# Fitting an antibody to a charged face of a FeoA-like domain

Charged side chains are comfortable in water, and a binder that covers them must offer something in return. That was the problem posed by the ferrous iron transporter FeoA-like domain-containing protein. The site lay mostly on strands, where glutamates, an aspartate and lysines were interspersed with aromatic and aliphatic side chains.

Target sequence: MEQSILSELAVKGDCKVLKIAGDRAIKKRLLEMGFVKGTEIYVEKVAPLGDPMELVLKGYHLSLRRDEAKHVFIEKL

Starting antibody Fv: VH: QVQLVESGPGRVKPSQTLSLTCTVSGDSISKPLVDWNWIRQPAGKELEWIGRIFSDGSTNYNPSLKSRVTISVDRSKNEFSLTLNSVTAADTAVYFCGRYSPRRPFEYWGQGTLVTVSS VL: AIQMTQSPSTLSASVGDRVTITCRASQDIDNYLAWYQQKPGKAPKLLIYDANSLQSGVPTRFSGSGSGTEFTLTISSLQPDDFASYYCQQYGGLLTFGRGTKVEIK

Folding the sequences together gives this model.
Amino acid sequence: MEQSILSELAVKGDCKVLKIAGDRAIKKRLLEMGFVKGTEIYVEKVAPLGDPMELVLKGYHLSLRRDEAKHVFIEKL
Amino acid sequence: QVQLVESGPGRVKPSQTLSLTCTVSGDSISKPLVDWNWIRQPAGKELEWIGRIFSDGSTNYNPSLKSRVTISVDRSKNEFSLTLNSVTAADTAVYFCGRYSPRRPFEYWGQGTLVTVSS
Amino acid sequence: AIQMTQSPSTLSASVGDRVTITCRASQDIDNYLAWYQQKPGKAPKLLIYDANSLQSGVPTRFSGSGSGTEFTLTISSLQPDDFASYYCQQYGGLLTFGRGTKVEIK
């Protein structure tokens, strides 16, 4: 299985979280936003300059900068 | 191709529990990034979202119904179900099941089943 | 919860008329709005999603517009098959429907 990172997933792409990397502060923030193993994510859109990403997780909309999203390892669906 | 079919009793007595099942064909109940919903419509009235169950088994419920509602899934039968406790005449409605996705909200609906709450 | 105010509640029109139905959201929902058609005894049918995207198989006389809090469904030339009820539905938060618009023959 090839691992990918959320920051590189194309608009309208689907994925599932495999794991979270980064230091303790970043992991805590991402966990609090709902990024846990098995979480399903849809990339709705991105801002005009390509950042931040607008995501959907369990019916709610979340804006996430790419420098945060790069810590989220995913399986493309 | 994707089809949803509601089943259950057409009549339920007041104070008892309403139970419905939605059978899914042409799609897996475990499909990622879709969720499975119950919606109802009293005769001549508006559509009311009841709640949903996500692929991981977690749920969201309409706050006005939350105390009485349970939605569950049977993955082996490819079905999901609604339980509504302590029903009254106000719960008389056509009940629909539906598949929601962030790409195409309610693209697929069941045909609906009328449930009448009466003695 | 996000409330949807749909108007008018009833609309009388003739075949060939241009019909306009409006929904207002109680808060900004970006473009997270869908439109459905429902005929008596039937389930709703998706017409428009993401405010202005036409669902496959839906006639091009149907169009949607708007963003933020105000949204419009337009039928450019009403056909006999279009006499039905129409509902908007937001998905910017917990799912809610507008109260519906019944389009009747004049």

Antibody residues are marked heavy or light, and numbering runs sequentially along each chain instead of following an antibody scheme. Every structure and outcome was computed by a predictive model, without experimental confirmation. Each design was made from, and compared with, the best so far, called the reference.

## 1. Light Y32W and G92Q

With light Y32W and G92Q, predicted binding was comparable, and the starting antibody remained the reference. In CDR-L1, light Tyr32 had hydrogen-bonded to target Glu44 and rested against Glu44, Lys45 and His61. Tryptophan kept that bond, added one to target His61 and traded Lys45 for Glu54. Light Gln92, in CDR-L3, bonded to target His61 through its backbone. The added contacts brought no clear benefit.

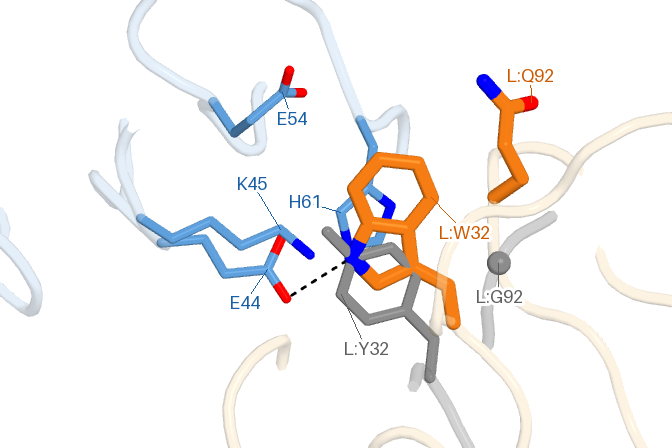
Light Y32W and G92Q, old side chains gray and new ones orange, with target Glu44, Lys45, Glu54 and His61 in blue. The close-ups each come from a single predicted structure, whose polar contacts are dashed; only those that persist from model to model count as bonds in the text.

## 2. Light Y32D

Light Y32D gave a far worse predicted binder, which could not be placed reliably on the target. The swap removed the ring and put a carboxylate where tyrosine had met target Glu44, so lost packing and charge repulsion were both plausible causes.

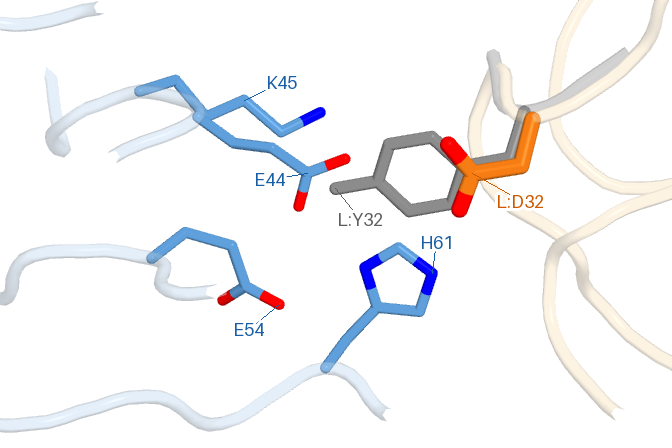
Light Y32D laid onto the reference pose, beside target Glu44, Lys45, Glu54 and His61.

## 3. Heavy D56E and light Y32F

Swapping in heavy D56E and light Y32F was predicted to weaken binding greatly. No dependable pose emerged, although both swaps looked conservative. Phenylalanine lacked the hydroxyl for bonding to target Glu44, while glutamate lengthened the CDR-H2 side chain that had paired with target Lys58. Their effects could not be separated.

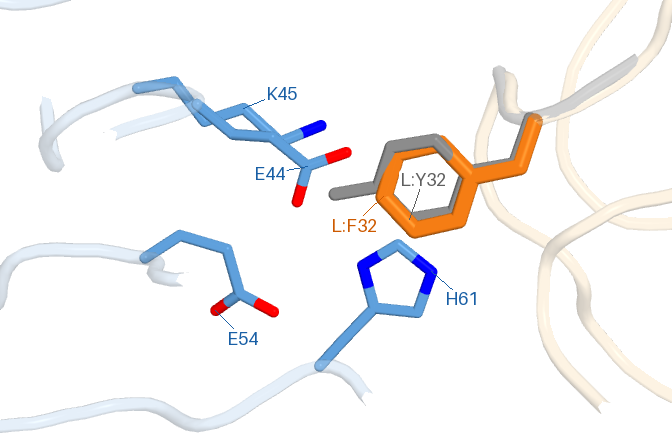
Light Y32F overlaid on the reference pose, with target Glu44, Lys45, Glu54 and His61.

## 4. Light Y32H, N52S, Y91R and G92R

With light Y32H, N52S, Y91R and G92R, predicted binding improved, and this design became the reference. Light His32 lay against target His61 and hydrogen-bonded to Glu54 instead of Glu44. Light Arg91 preserved a backbone bond to target His61, and light Arg92 added a main-chain pairing with it. Light Ser52 had no lasting contact, while heavy Phe54 gained packing against target Gly59. The added positive charge may have suited this acidic patch, but no single swap could be credited.

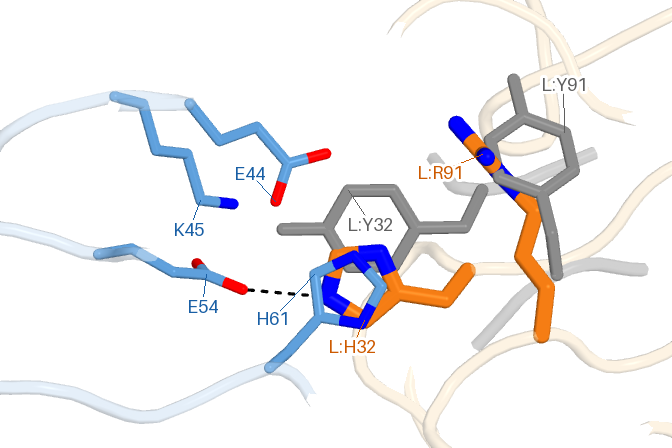
Light Y32H and Y91R near target Glu44, Lys45, Glu54 and His61.

## 5. Light D30A, H32F, R91K and G93Q

Light D30A, H32F, R91K and G93Q made a worse binder in the model. Light Ala30 gave up a salt bridge to target Lys45, light Phe32 could not hydrogen-bond to target Glu54, and light Gln93 found no stable partner. The main-chain bond from light Arg92 to target His61 also disappeared, as did contacts with target Lys58 and Tyr60. New salt bridges, from light Lys91 to target Glu44 and light Asp50 to target Lys12, apparently did not compensate.

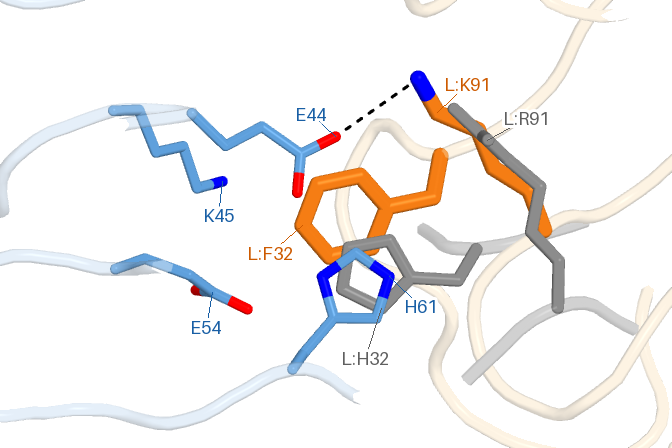
Light H32F and R91K with target Glu44, Lys45, Glu54 and His61.

## 6. Heavy P102L

Swapping in heavy P102L left a far weaker predicted binder. Leucine covered target Tyr42 and Val56, as the CDR-H3 proline had. Some contacts appeared elsewhere, but heavy Leu33 lost its packing against target Glu40 and Ile41. Proline's compact ring restricts the backbone and may have held a loop shape that let neighboring residues fit.

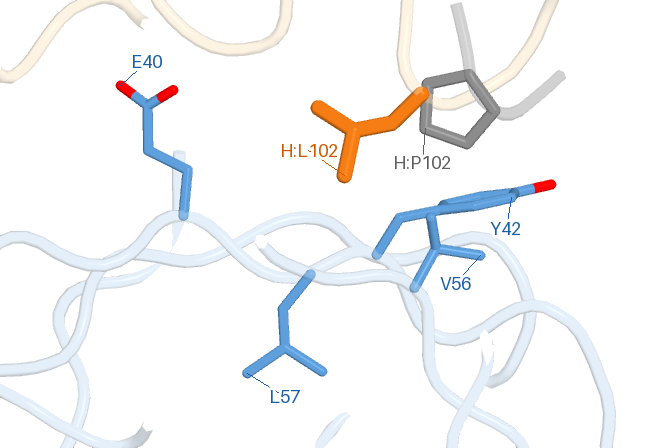
Heavy P102L beside target Glu40, Tyr42, Val56 and Leu57.

## 7. Heavy S55H and D56E

With heavy S55H and D56E, binding was expected to be poorer. Heavy His55 retained serine's hydrogen bond to target Glu40 and added packing, and heavy Glu56 still paired with target Lys58. However, heavy Phe54 came away from target Gly59. The larger side chains may have kept CDR-H2 from sitting as closely.

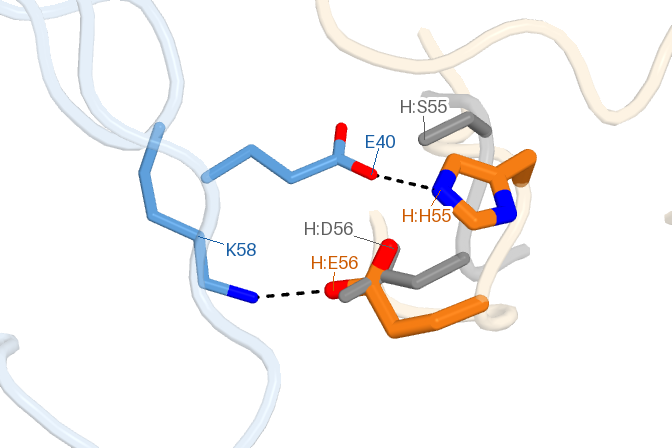
Heavy S55H and D56E with target Glu40 and Lys58.

## 8. Heavy L33P and light D30S

Heavy L33P and light D30S yielded a worse predicted binder. In CDR-H1, heavy Leu33 had lain across target Asp14, Glu40 and Ile41, with a backbone hydrogen bond to Glu40. Proline, shorter and lacking an amide hydrogen, kept only the Asp14 contact. Light Ser30 merely grazed target Lys45, losing the salt bridge. Either swap could have contributed.

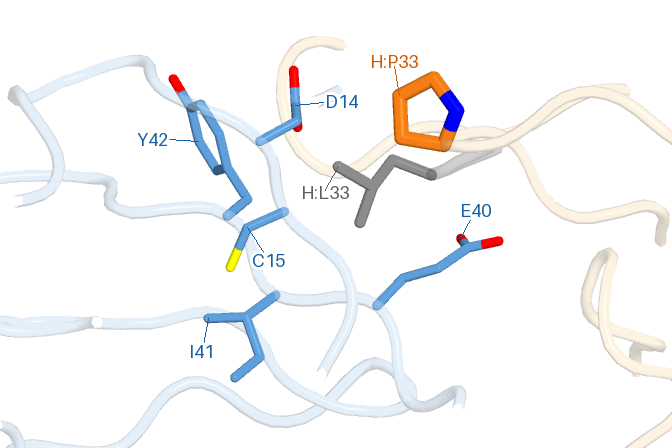
Heavy L33P near target Asp14, Glu40, Ile41 and Tyr42.

## 9. Heavy F54Q and S55R

Swapping in heavy F54Q and S55R weakened the modelled binding. Heavy Gln54 only brushed target Lys58 and Gly59, where the ring had packed. Heavy Arg55 formed a salt bridge to target Glu40 and heavy Arg52 reached the target loop, but heavy Asp56 and Ser58 both released target Lys58. The new interactions seemed a poor exchange for the network around that lysine.

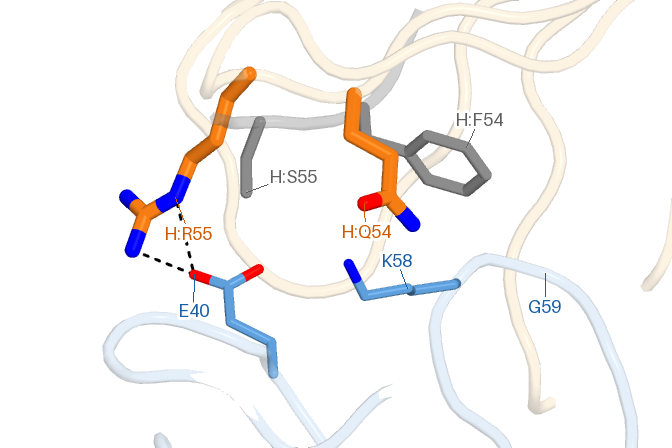
Heavy F54Q and S55R with target Glu40, Lys58 and Gly59.

## 10. Light D50K

With light D50K, predicted binding was much poorer, and the antibody's placement became uncertain. Light Asp50, in CDR-L2, had sat near target Glu44, so reversing its charge might have relieved repulsion. Yet target Lys12 had been within reach in design 5 and may have repelled the new lysine.

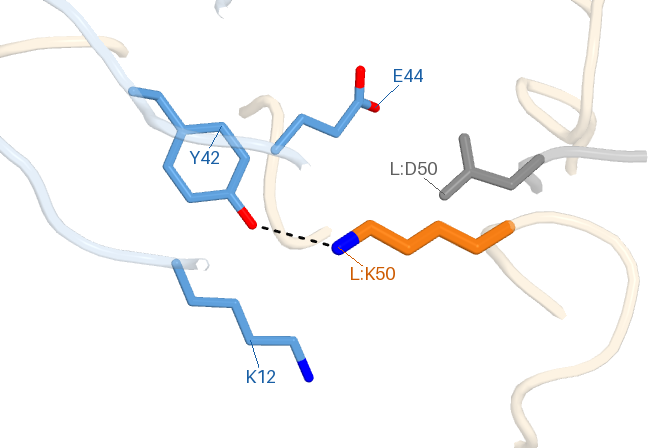
Light D50K with target Lys12, Tyr42 and Glu44.

## 11. Heavy S55D and N60R, light D30N and R91A

Heavy S55D and N60R with light D30N and R91A produced a far worse predicted binder, without a trustworthy pose. Heavy Asp55 put an acid where serine had bonded to target Glu40, and heavy Arg60 added positive charge near target Lys58. The light swaps removed the charged partner of target Lys45 and a long side chain near target His61. Repulsion was a plausible but unisolated cause.

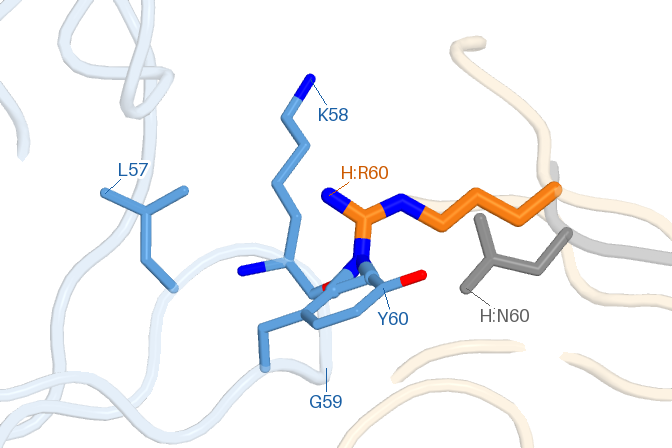
Heavy N60R beside target Leu57, Lys58, Gly59 and Tyr60.

## 12. Heavy L33H and light H32Q

Swapping in heavy L33H and light H32Q sharply weakened predicted binding and left the pose unresolved. A polar ring replaced the leucine spanning target Asp14, Glu40 and Ile41, while a flexible amide replaced the ring against target His61. Packing may have suffered on both chains.

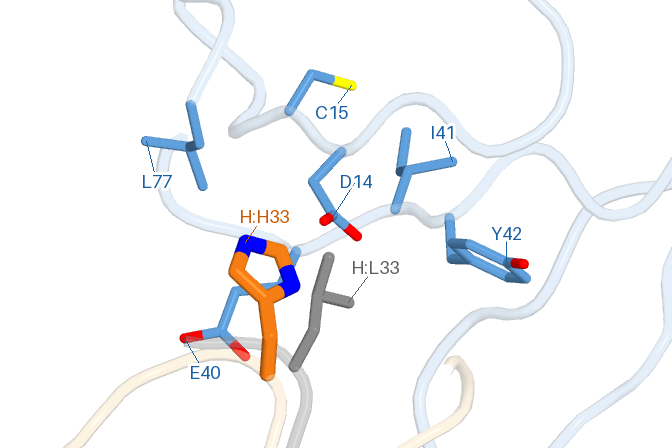
Heavy L33H with target Asp14, Glu40, Ile41, Tyr42 and Leu77.

## 13. Heavy P102I and light N31F

With heavy P102I and light N31F, computed binding was poorer. Heavy Ile102 still met target Tyr42 and Val56, and light Phe31 packed against target Glu44, whereas asparagine had only skimmed Lys45. Heavy Leu33 again lost its packing with target Glu40 and Ile41. The resemblance to design 6 suggested, without proving, that removing proline was responsible.

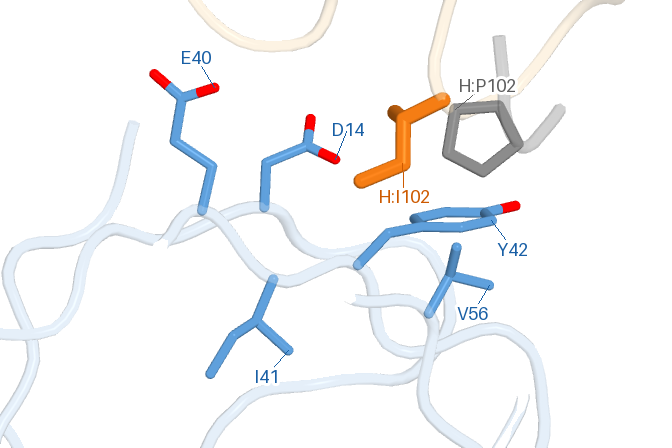
Heavy P102I near target Asp14, Glu40, Ile41, Tyr42 and Val56.

## 14. Light R92K

Light R92K gave a better predicted binder and a new reference. Lysine preserved both the positive charge and the main-chain bond to target His61, while heavy Pro32 lost contact with target Leu77. The contacts did not explain the gain.

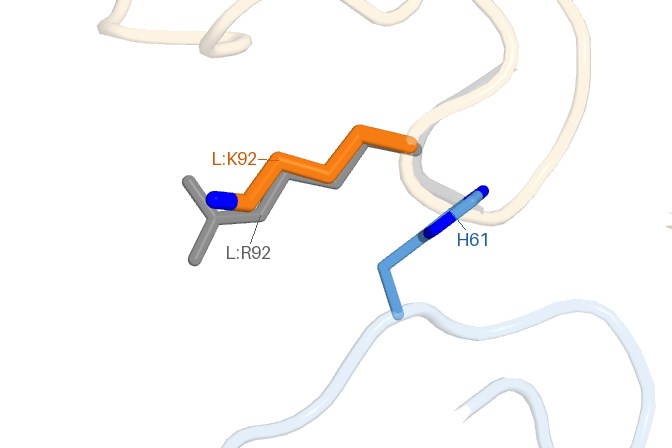
Light R92K beside target His61.

## 15. Heavy S101T and light D30S

Swapping in heavy S101T and light D30S strengthened predicted binding, and both were carried forward. Neither new residue touched the target consistently. Removing light Asp30 sacrificed the salt bridge to target Lys45 but also withdrew an acid from beside target Glu54, and light His32 lost its bond to that glutamate. Reduced repulsion may have helped, or threonine may have steadied CDR-H3. Since design 8 also contained light D30S, this result cast suspicion on heavy L33P there.

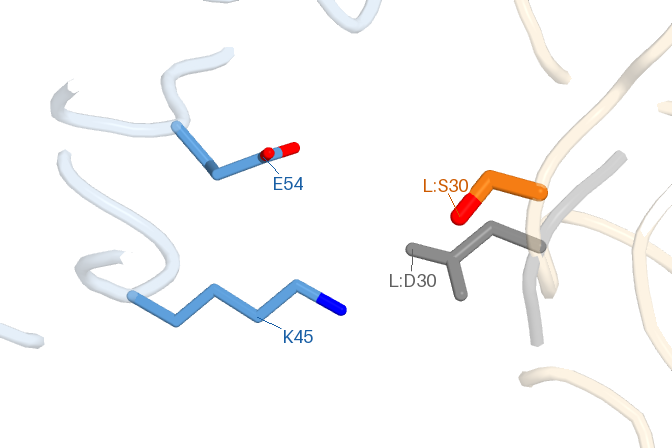
Light D30S with target Lys45 and Glu54.

## 16. Heavy P102I

With heavy P102I alone, predicted binding was poorer. Isoleucine reached target Ile41 as well as Tyr42 and Val56, but heavy Leu33 lost target Ile41, and heavy Asp56 and Ser58 lost their bonds to target Lys58. Extra local packing seemed to come at the expense of the wider fit.

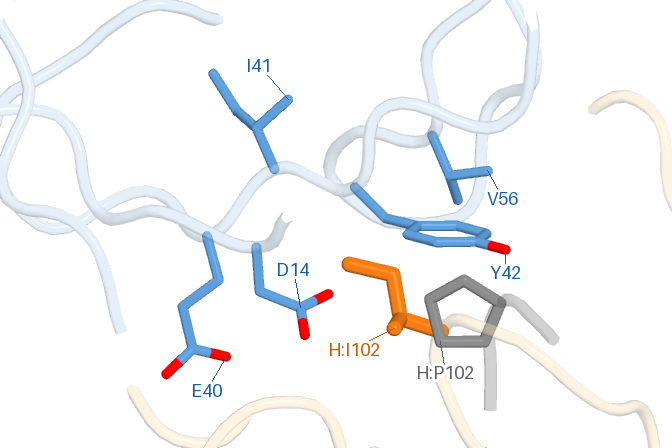
Heavy P102I with target Asp14, Glu40, Ile41, Tyr42 and Val56.

## 17. Heavy D56I and R103K

Heavy D56I and R103K made a far worse predicted binder. In CDR-H3, heavy Arg103 had bonded to the backbone of target Lys12, paired with Asp14 and lain against Tyr42. Lysine kept only the Tyr42 contact, probably because its amine could not bridge partners as a broad guanidinium group can. Heavy Ile56 leaned on target Glu40, while target Lys58 lost both its salt bridge and its bond to heavy Ser58. Both swaps may have been costly.

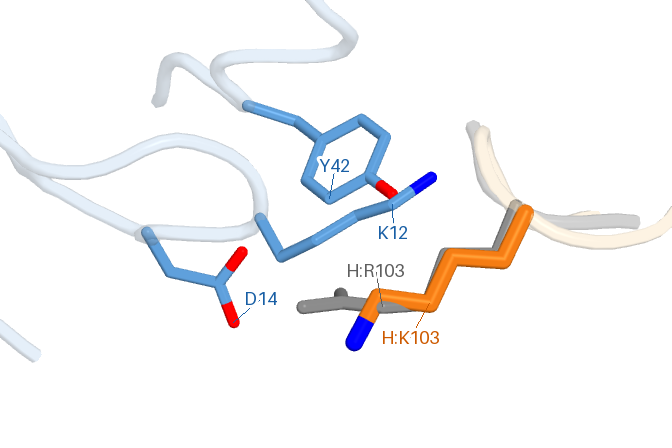
Heavy R103K with target Lys12, Asp14 and Tyr42.

## The final design and what the target favored

Design 15 was best overall, with a confidently modelled interface and far better predicted binding than the start. It carried heavy S101T and light D30S, Y32H, N52S, Y91R and G92K.

Final sequence: VH: QVQLVESGPGRVKPSQTLSLTCTVSGDSISKPLVDWNWIRQPAGKELEWIGRIFSDGSTNYNPSLKSRVTISVDRSKNEFSLTLNSVTAADTAVYFCGRYTPRRPFEYWGQGTLVTVSS VL: AIQMTQSPSTLSASVGDRVTITCRASQDISNHLAWYQQKPGKAPKLLIYDASSLQSGVPTRFSGSGSGTEFTLTISSLQPDDFASYYCQQRKGLLTFGRGTKVEIK

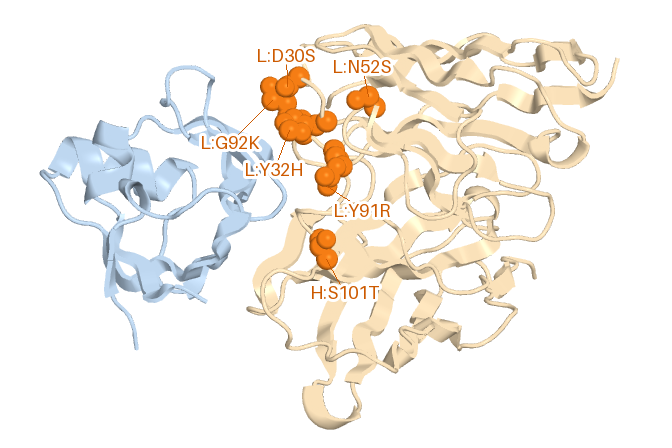
The final complex, target pale blue and antibody pale orange, with side chains that differ from the start as orange spheres.

On the heavy chain, the predictions favored keeping the original anchors: aliphatic Leu33 across target Asp14, Glu40 and Ile41, compact Pro102 against target Tyr42 and Val56, and Arg103 bridging target Lys12 and Asp14. Target Lys58 was best served by aromatic heavy Phe54, the short acid of heavy Asp56 and the hydroxyl of heavy Ser58, with small heavy Ser55 bonding to target Glu40.

On the light chain, they favored a hydrogen-bonding ring at position 32, backbone bonds from positions 91 and 92 to target His61, and Leu94 against target Tyr60. Lysine was preferred to arginine at light 92, whereas the other retained swaps were supported only in combination.

The predictions argued against leucine or isoleucine at heavy 102, aspartate at light 32, lysine at light 50, and new contacts gained by disturbing those around heavy Leu33 or target Lys58.